The target was the HECT domain of the rat E3 ubiquitin-protein ligase TRIP12.

Target sequence: PDHGYTHDSRAVKFLFEILSSFDNEQQRLFLQFVTGSPRLPVGGFRSLNPPLTIVRKTFESTENPDDFLPSVMTCVNYLKLPDYSSIEIMRDKLLIAAREGQQSFHLS

Starting nanobody sequence: EVQLVESGGGVVQPGGSLRLSCAASGFTFRFYAMYWYRQAAGIERELIASIGLDGITDYVDSVKGRFTISRDNSENTMYLQMNSLRAEDTGLYYCTAKLQIRIGGAPPEPLDYWGQGTLVTVSS

Predicted structure:
Amino acid sequence: PDHGYTHDSRAVKFLFEILSSFDNEQQRLFLQFVTGSPRLPVGGFRSLNPPLTIVRKTFESTENPDDFLPSVMTCVNYLKLPDYSSIEIMRDKLLIAAREGQQSFHLS
Amino acid sequence: EVQLVESGGGVVQPGGSLRLSCAASGFTFRFYAMYWYRQAAGIERELIASIGLDGITDYVDSVKGRFTISRDNSENTMYLQMNSLRAEDTGLYYCTAKLQIRIGGAPPEPLDYWGQGTLVTVSS
């Protein structure tokens, strides 16, 4: 069984393409989601300390990863990423999760 | 094994152009921010240009408008296009890399490496 991602995993390839395509607002939302911070670090991804770490979000055998949002461990800049079946599903779920995180900052 | 190999340096007259290359191997190039530094004789190395995985660039004021950093992830190579060269641009040019994305469960990759440098001499 596959216990994690490698550099060649489809999800990692999808993620790189998505992150490279974000506009300024999407990048801001994503970085705020990962860090748990209302303030964006100067320099974007280059300024993350520690760097963004991608880990596989695991599921029961009866669960479909496509149905779940990604989650984060903000103190360590971890993104727990489901092994989504398509780039379009991943893009949609990432942006939903990032926008819900922004709502938490504004409402909490 | 991580390697960063600079090339493209040479002797050029003031006002001329050079294109430097930094060829990378032994790491997952697209996950790294890439940087150019230069060192003139008797002076500390200075950061002159950087490019993130997202393509966002930054430059020191003395090279803005004259130098352009770029990257080609399919060739694992970073470039520095240097135009309107001046005598004060003379020095040894180095590339380096800093990890922006780490894949959990993969072995740690080295966080920075330096090449041997490529010499740029601007003189008449």

All structures and outcomes here were computed predictions, and none was confirmed by experiment.

## Round 1: G104→A

G104, in the binder's CDR3, shared a backbone hydrogen bond with target strand residue I54. The G104→A variant's predicted affinity was slightly higher than the starting design's, and it became the baseline. Alanine kept the bond and rested its methyl group against target V55, the likely source of the gain.

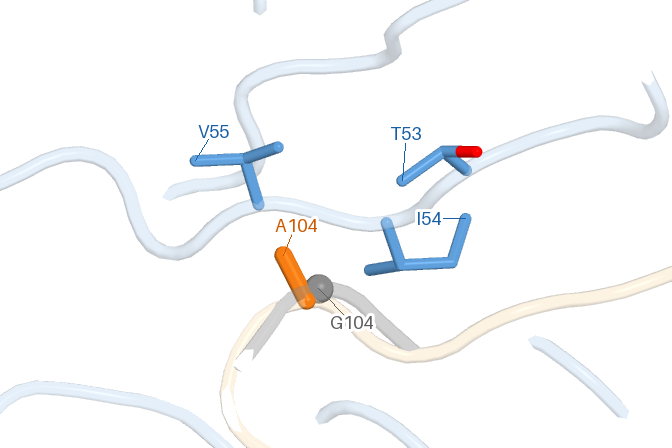
G104→A beside target T53, I54 and V55, with the old side chain gray, the new one orange and target residues blue. Throughout, dashed lines are the polar contacts of just the one model drawn; the discussion ignores those that don't recur across predictions.

## Round 2: I56→V + Q100→L + A104→P

In CDR2, the backbone of I56 hydrogen-bonded to target R46. In CDR3, Q100 lay against target F45 and R46, while A104 met target I54 and V55. With these swaps present, predicted binding was diminished, and the baseline stood.

V56 kept its bond, and L100 lost glutamine's hydrogen bond to the target F45 backbone. P104 touched target T53 and V55 but no longer bonded to I54. Proline lacks a backbone NH, making it a plausible cause, though this round did not isolate it.

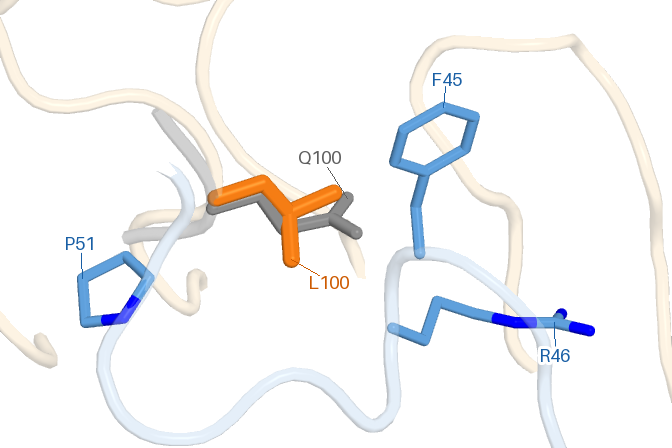
Q100→L beside target F45, R46 and P51.

## Round 3: F31→L + Q100→L + I101→F

F31, in CDR1, contacted target H7 and V12. Binder Q100 lay against target F45 and R46, and its neighbor I101 only grazed target L19, P51, L52 and I54. With these swaps, the complex was expected to form less readily, and none was kept.

F101 reached target F16, L19, F45 and L52. However, L31 traded target H7 and V12 for F16, and L100 lost target F45 and its backbone pairing with L52. Those losses may have outweighed the new packing.

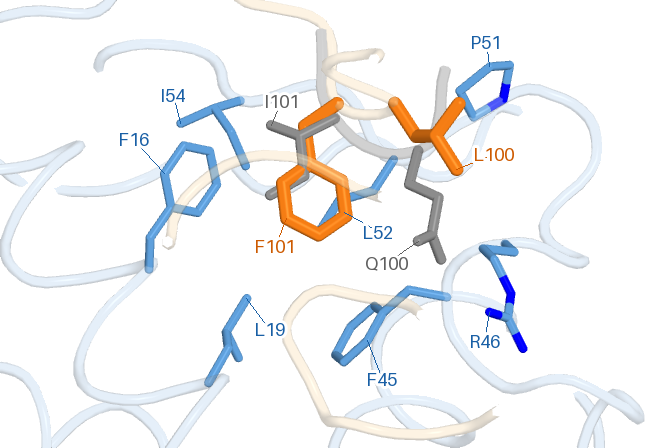
I101→F + Q100→L among target F16, L19, F45, R46 and L52.

## Round 4: Q100→L

Next came Q100→L alone, replacing a side chain that hydrogen-bonded to the target F45 backbone and leaned on F45 and R46. Relative to the baseline, predicted affinity was slightly raised, and the swap was carried forward.

Leucine gave up that bond but retained the packing and the backbone pairing with target L52. Binder L53 also gained contact with target F16 and L19. A nonpolar side chain probably suited the phenyl ring and arginine stem a little better than an amide did.

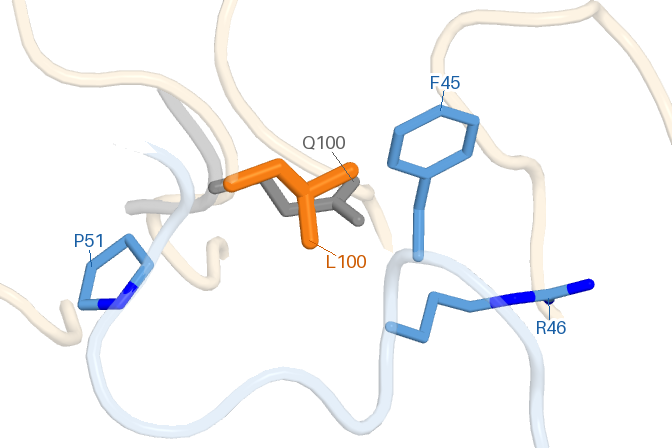
Q100→L with target F45, R46 and P51.

## Round 5: R30→I + G52→I + I101→F

R30, in CDR1, touched target F16 and hydrogen-bonded to the target H7 backbone. G52, in CDR2, scarcely reached target R46, and binder I101 still sat loosely. The change was predicted to help, and all three swaps entered the baseline.

I30 kept only the contact with target F16. I52 packed against target F45 and R46, and F101 against target F16, L19 and L52. Binder I56 also settled onto target S20 and F45. Larger hydrophobic side chains likely filled spare room, although no single swap could be credited.

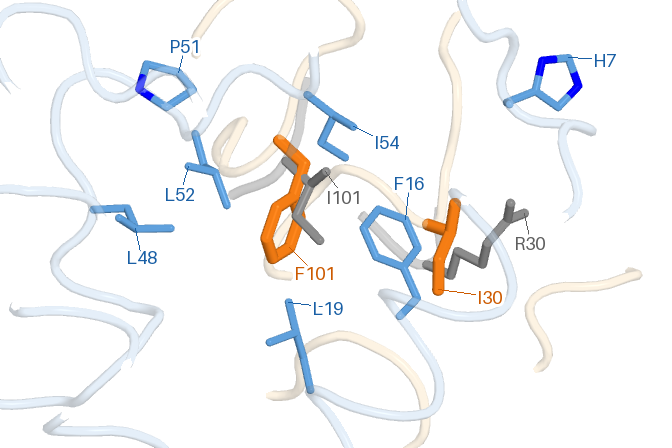
I101→F + R30→I among target H7, F16, L19, L52 and I54.

## Round 6: T28→Y + R102→L + L111→I

T28, in CDR1, touched target H7. In CDR3, R102 contacted target P51, hydrogen-bonded to T53 and paired with the L52 and I54 backbone, while binder L111 brushed target P51. The variant's modelled affinity was higher than the baseline's, so all three swaps were adopted.

Y28 stayed on target H7, and I111 made no steady contact. L102 preserved the backbone pairing and covered target P51 and T53. The proline ring and threonine methyl may have favored a nonpolar partner, but the contributions were not separated here.

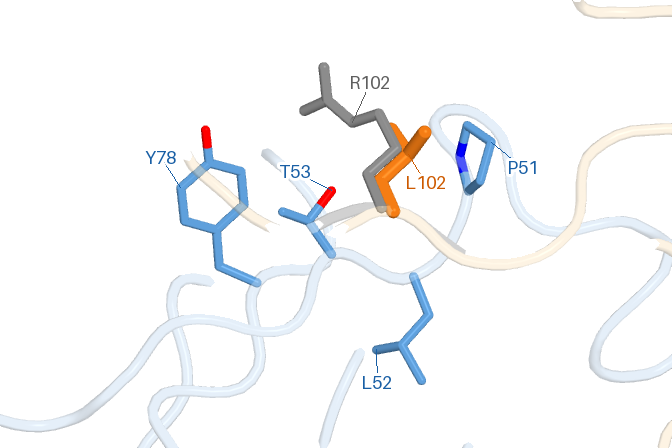
R102→L beside target P51, L52, T53 and Y78.

## Round 7: F31→Y

Binder F31 nestled against target H7, V12 and F16. In the presence of F31→Y, computed binding appeared diminished, and phenylalanine stayed.

Tyrosine retained those contacts and added a hydrogen bond to the target H7 backbone, but binder I103 lost target T6 and H7. Accommodating the hydroxyl may have cost more in neighboring packing than the bond returned.

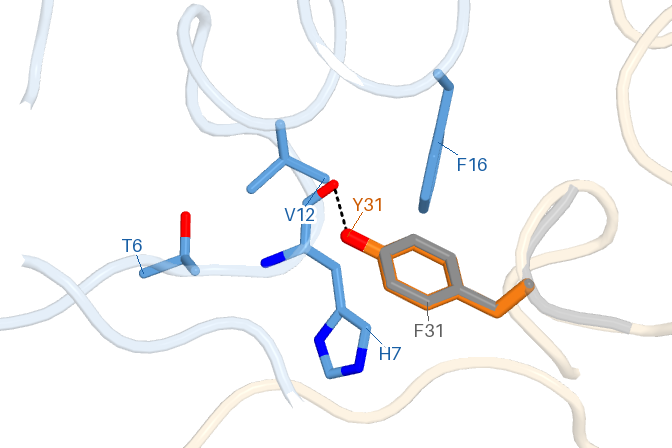
F31→Y among target T6, H7, V12 and F16.

## Round 8: Y28→T + F31→L + L102→G

Binder Y28 touched target H7, F31 met target H7, V12 and F16, and L102 covered target P51 and T53. Once the binder took these swaps, its complex was predicted to form less readily, leaving the baseline unchanged.

T28 still reached target H7, but L31 held only target F16, and G102 kept only its backbone bonds. Thinner packing at binder positions 31 and 102 was a likely cause, perhaps compounded by glycine's flexibility.

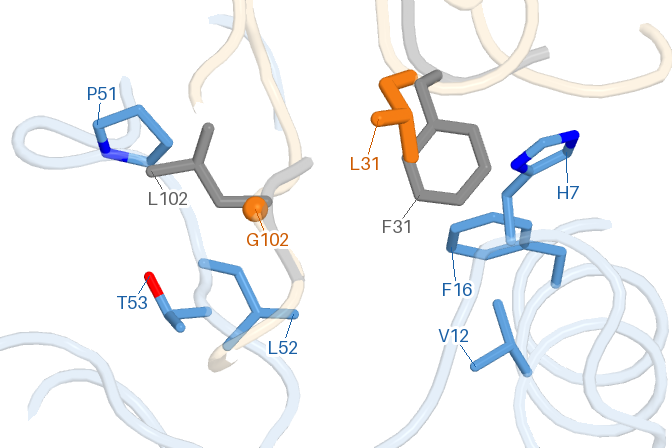
L102→G + F31→L with target H7, V12, F16, P51, L52 and T53.

## Round 9: F31→L

Here F31→L stood alone, replacing the ring that spanned target H7, V12 and F16. Predicted affinity was lowered relative to the baseline, and the swap was dropped.

Leucine again touched only target F16, while binder I52 lost target F45 and binder I103 lost target I54. Together with the tyrosine result, this suggested that the site preferred an aromatic ring's reach without an added hydroxyl.

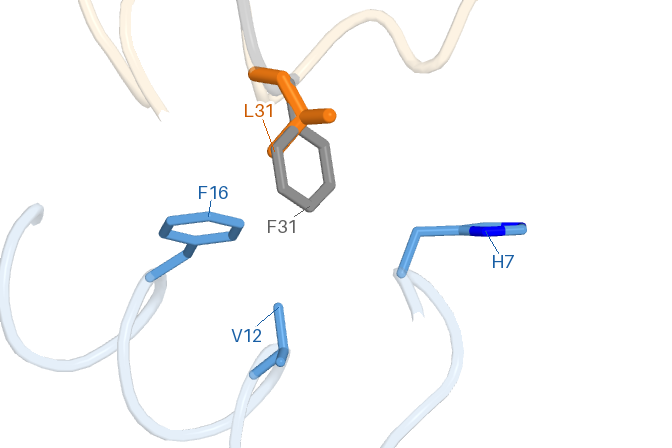
F31→L beside target H7, V12 and F16.

## Round 10: T57→W

T57, in CDR2, made only glancing contact with target R46. The T57→W change seemed to do little to predicted binding and was not kept. Tryptophan also just skimmed R46, so its extra bulk probably lay outside the interface.

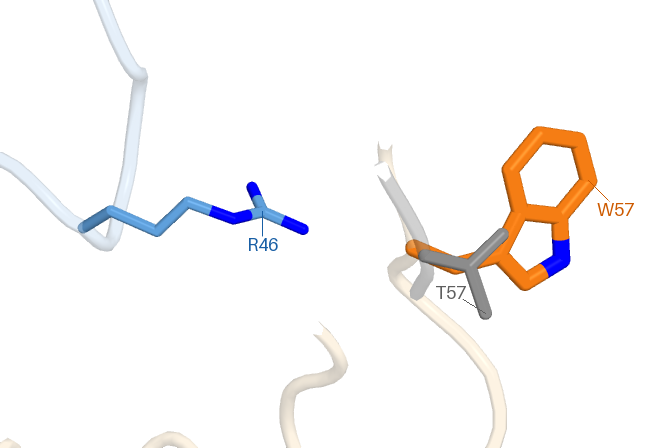
T57→W near target R46.

## Round 11: D58→E

D58, also in CDR2, was barely within reach of target R46. The D58→E variant's computed affinity was about the same as the baseline's, and aspartate remained.

The longer glutamate packed against target R46 and formed a salt bridge with it. The costs of shedding water and ordering a flexible side chain may have offset the attraction.

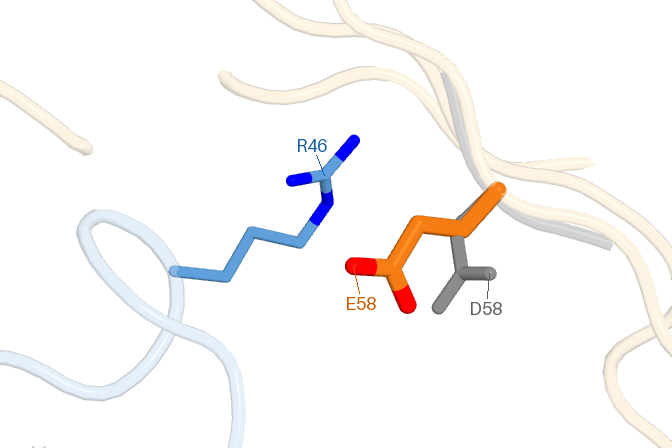
D58→E near target R46.

## Round 12: L102→R

Binder L102 lay across target P51 and T53. With arginine restored, predicted binding was greatly diminished, and leucine was retained.

R102 kept the backbone pairing and hydrogen-bonded to target T53, but lost P51. The nanobody shifted on the target, with binder F31 losing target H7 and binder S50 and I52 losing target R46. Leucine's packing probably helped hold this design in position, supporting a role for R102→L in round 6.

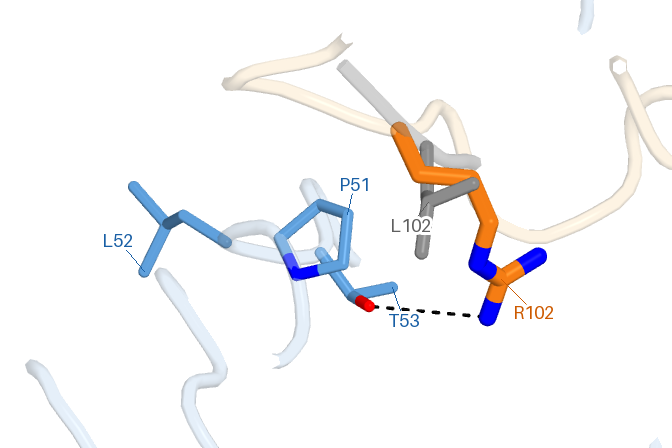
L102→R beside target P51, L52 and T53.

## Round 13: I30→R

Binder I30 rested on target helix residue F16. After I30→R, the complex was expected to form about as readily, and isoleucine stayed.

Arginine also packed against target F16, presumably through its aliphatic stem. This tolerance suggested that round 5 owed more to G52→I, I101→F or both, though the background had since changed.

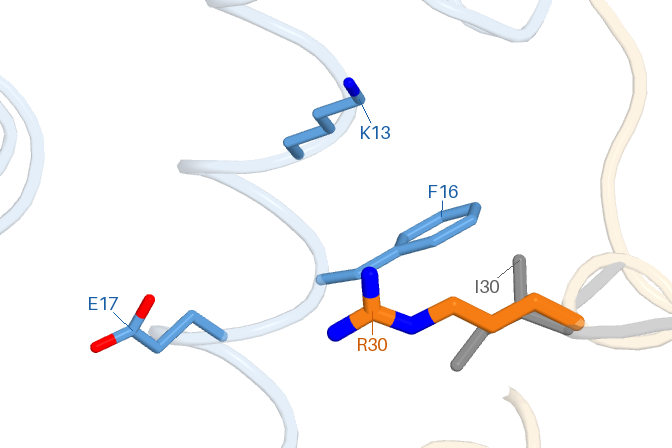
I30→R beside target K13, F16 and E17.

## Round 14: L102→V

L102→V shortened the side chain covering target P51 and T53. Predicted affinity was neither appreciably raised nor lowered, and the baseline held. Valine preserved that packing and the backbone pairing, so a smaller branched hydrophobic residue apparently sufficed.

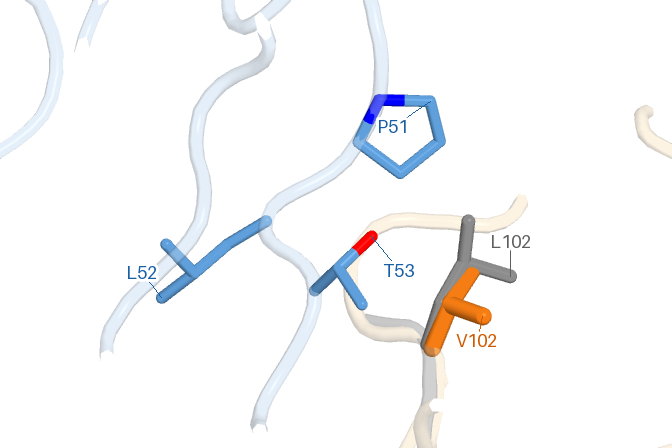
L102→V beside target P51, L52 and T53.

## Round 15: A104→P

Binder A104 hydrogen-bonded to the target I54 backbone and touched V55. The A104→P change was predicted to hurt binding severely and was discarded.

Proline lost both interactions and touched target T53 instead, while binder L102 slipped off target P51. Its missing NH and rigid ring likely disrupted the strand pairing, consistent with round 2.

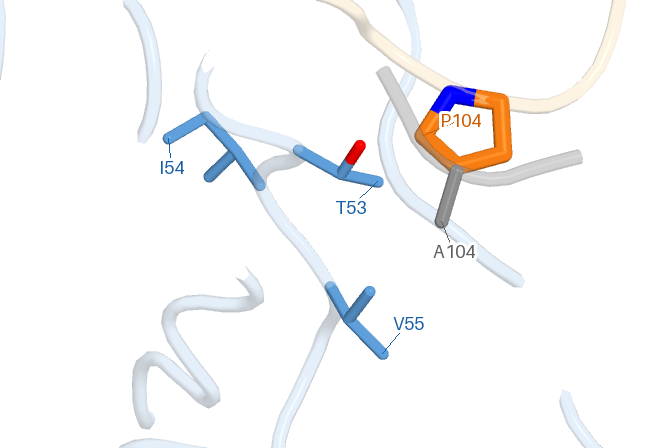
A104→P beside target T53, I54 and V55.

## What the predictions favored

The best design emerged from round 6, carrying T28→Y + R30→I + G52→I + Q100→L + I101→F + R102→L + G104→A + L111→I. Its predicted binding was far better than the starting design's.

Final sequence: EVQLVESGGGVVQPGGSLRLSCAASGFYFIFYAMYWYRQAAGIERELIASIILDGITDYVDSVKGRFTISRDNSENTMYLQMNSLRAEDTGLYYCTAKLLFLIAGAPPEPIDYWGQGTLVTVSS

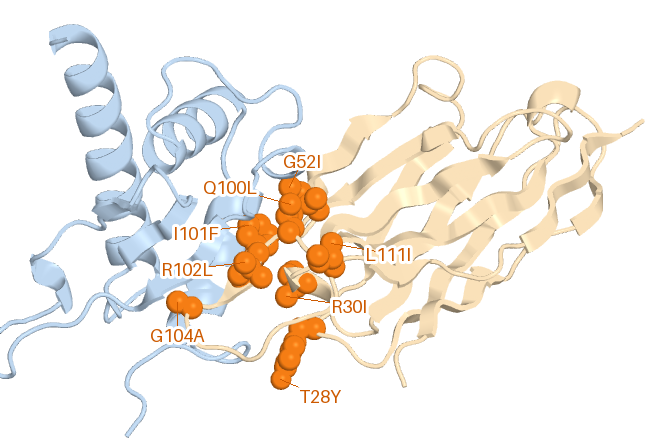
The final complex, with the target pale blue, the binder pale orange and side chains that differ from the start as orange spheres.

The predictions favored a CDR3 whose backbone paired with target L52 and I54, surrounded by hydrophobic packing. On the binder, that meant leucine or valine at 102 over target P51 and T53, alanine at 104 against target V55, and leucine at 100 against target F45. Binder I103, never varied, bridged to the target's Y5–H7 loop.

Binder position 31 favored phenylalanine across target H7, V12 and F16. Binder F101 against target F16 and L19, and binder I52 against target F45 and R46, belonged to a favorable combination but were never tested singly. Arginine at binder position 30, bulk at 57 and a salt bridge from 58 made little difference.

The predictions argued against proline at 104, arginine at 102, and leucine or tyrosine at 31. Overall, they favored intact backbone pairing and close nonpolar fit over added polar side-chain contacts.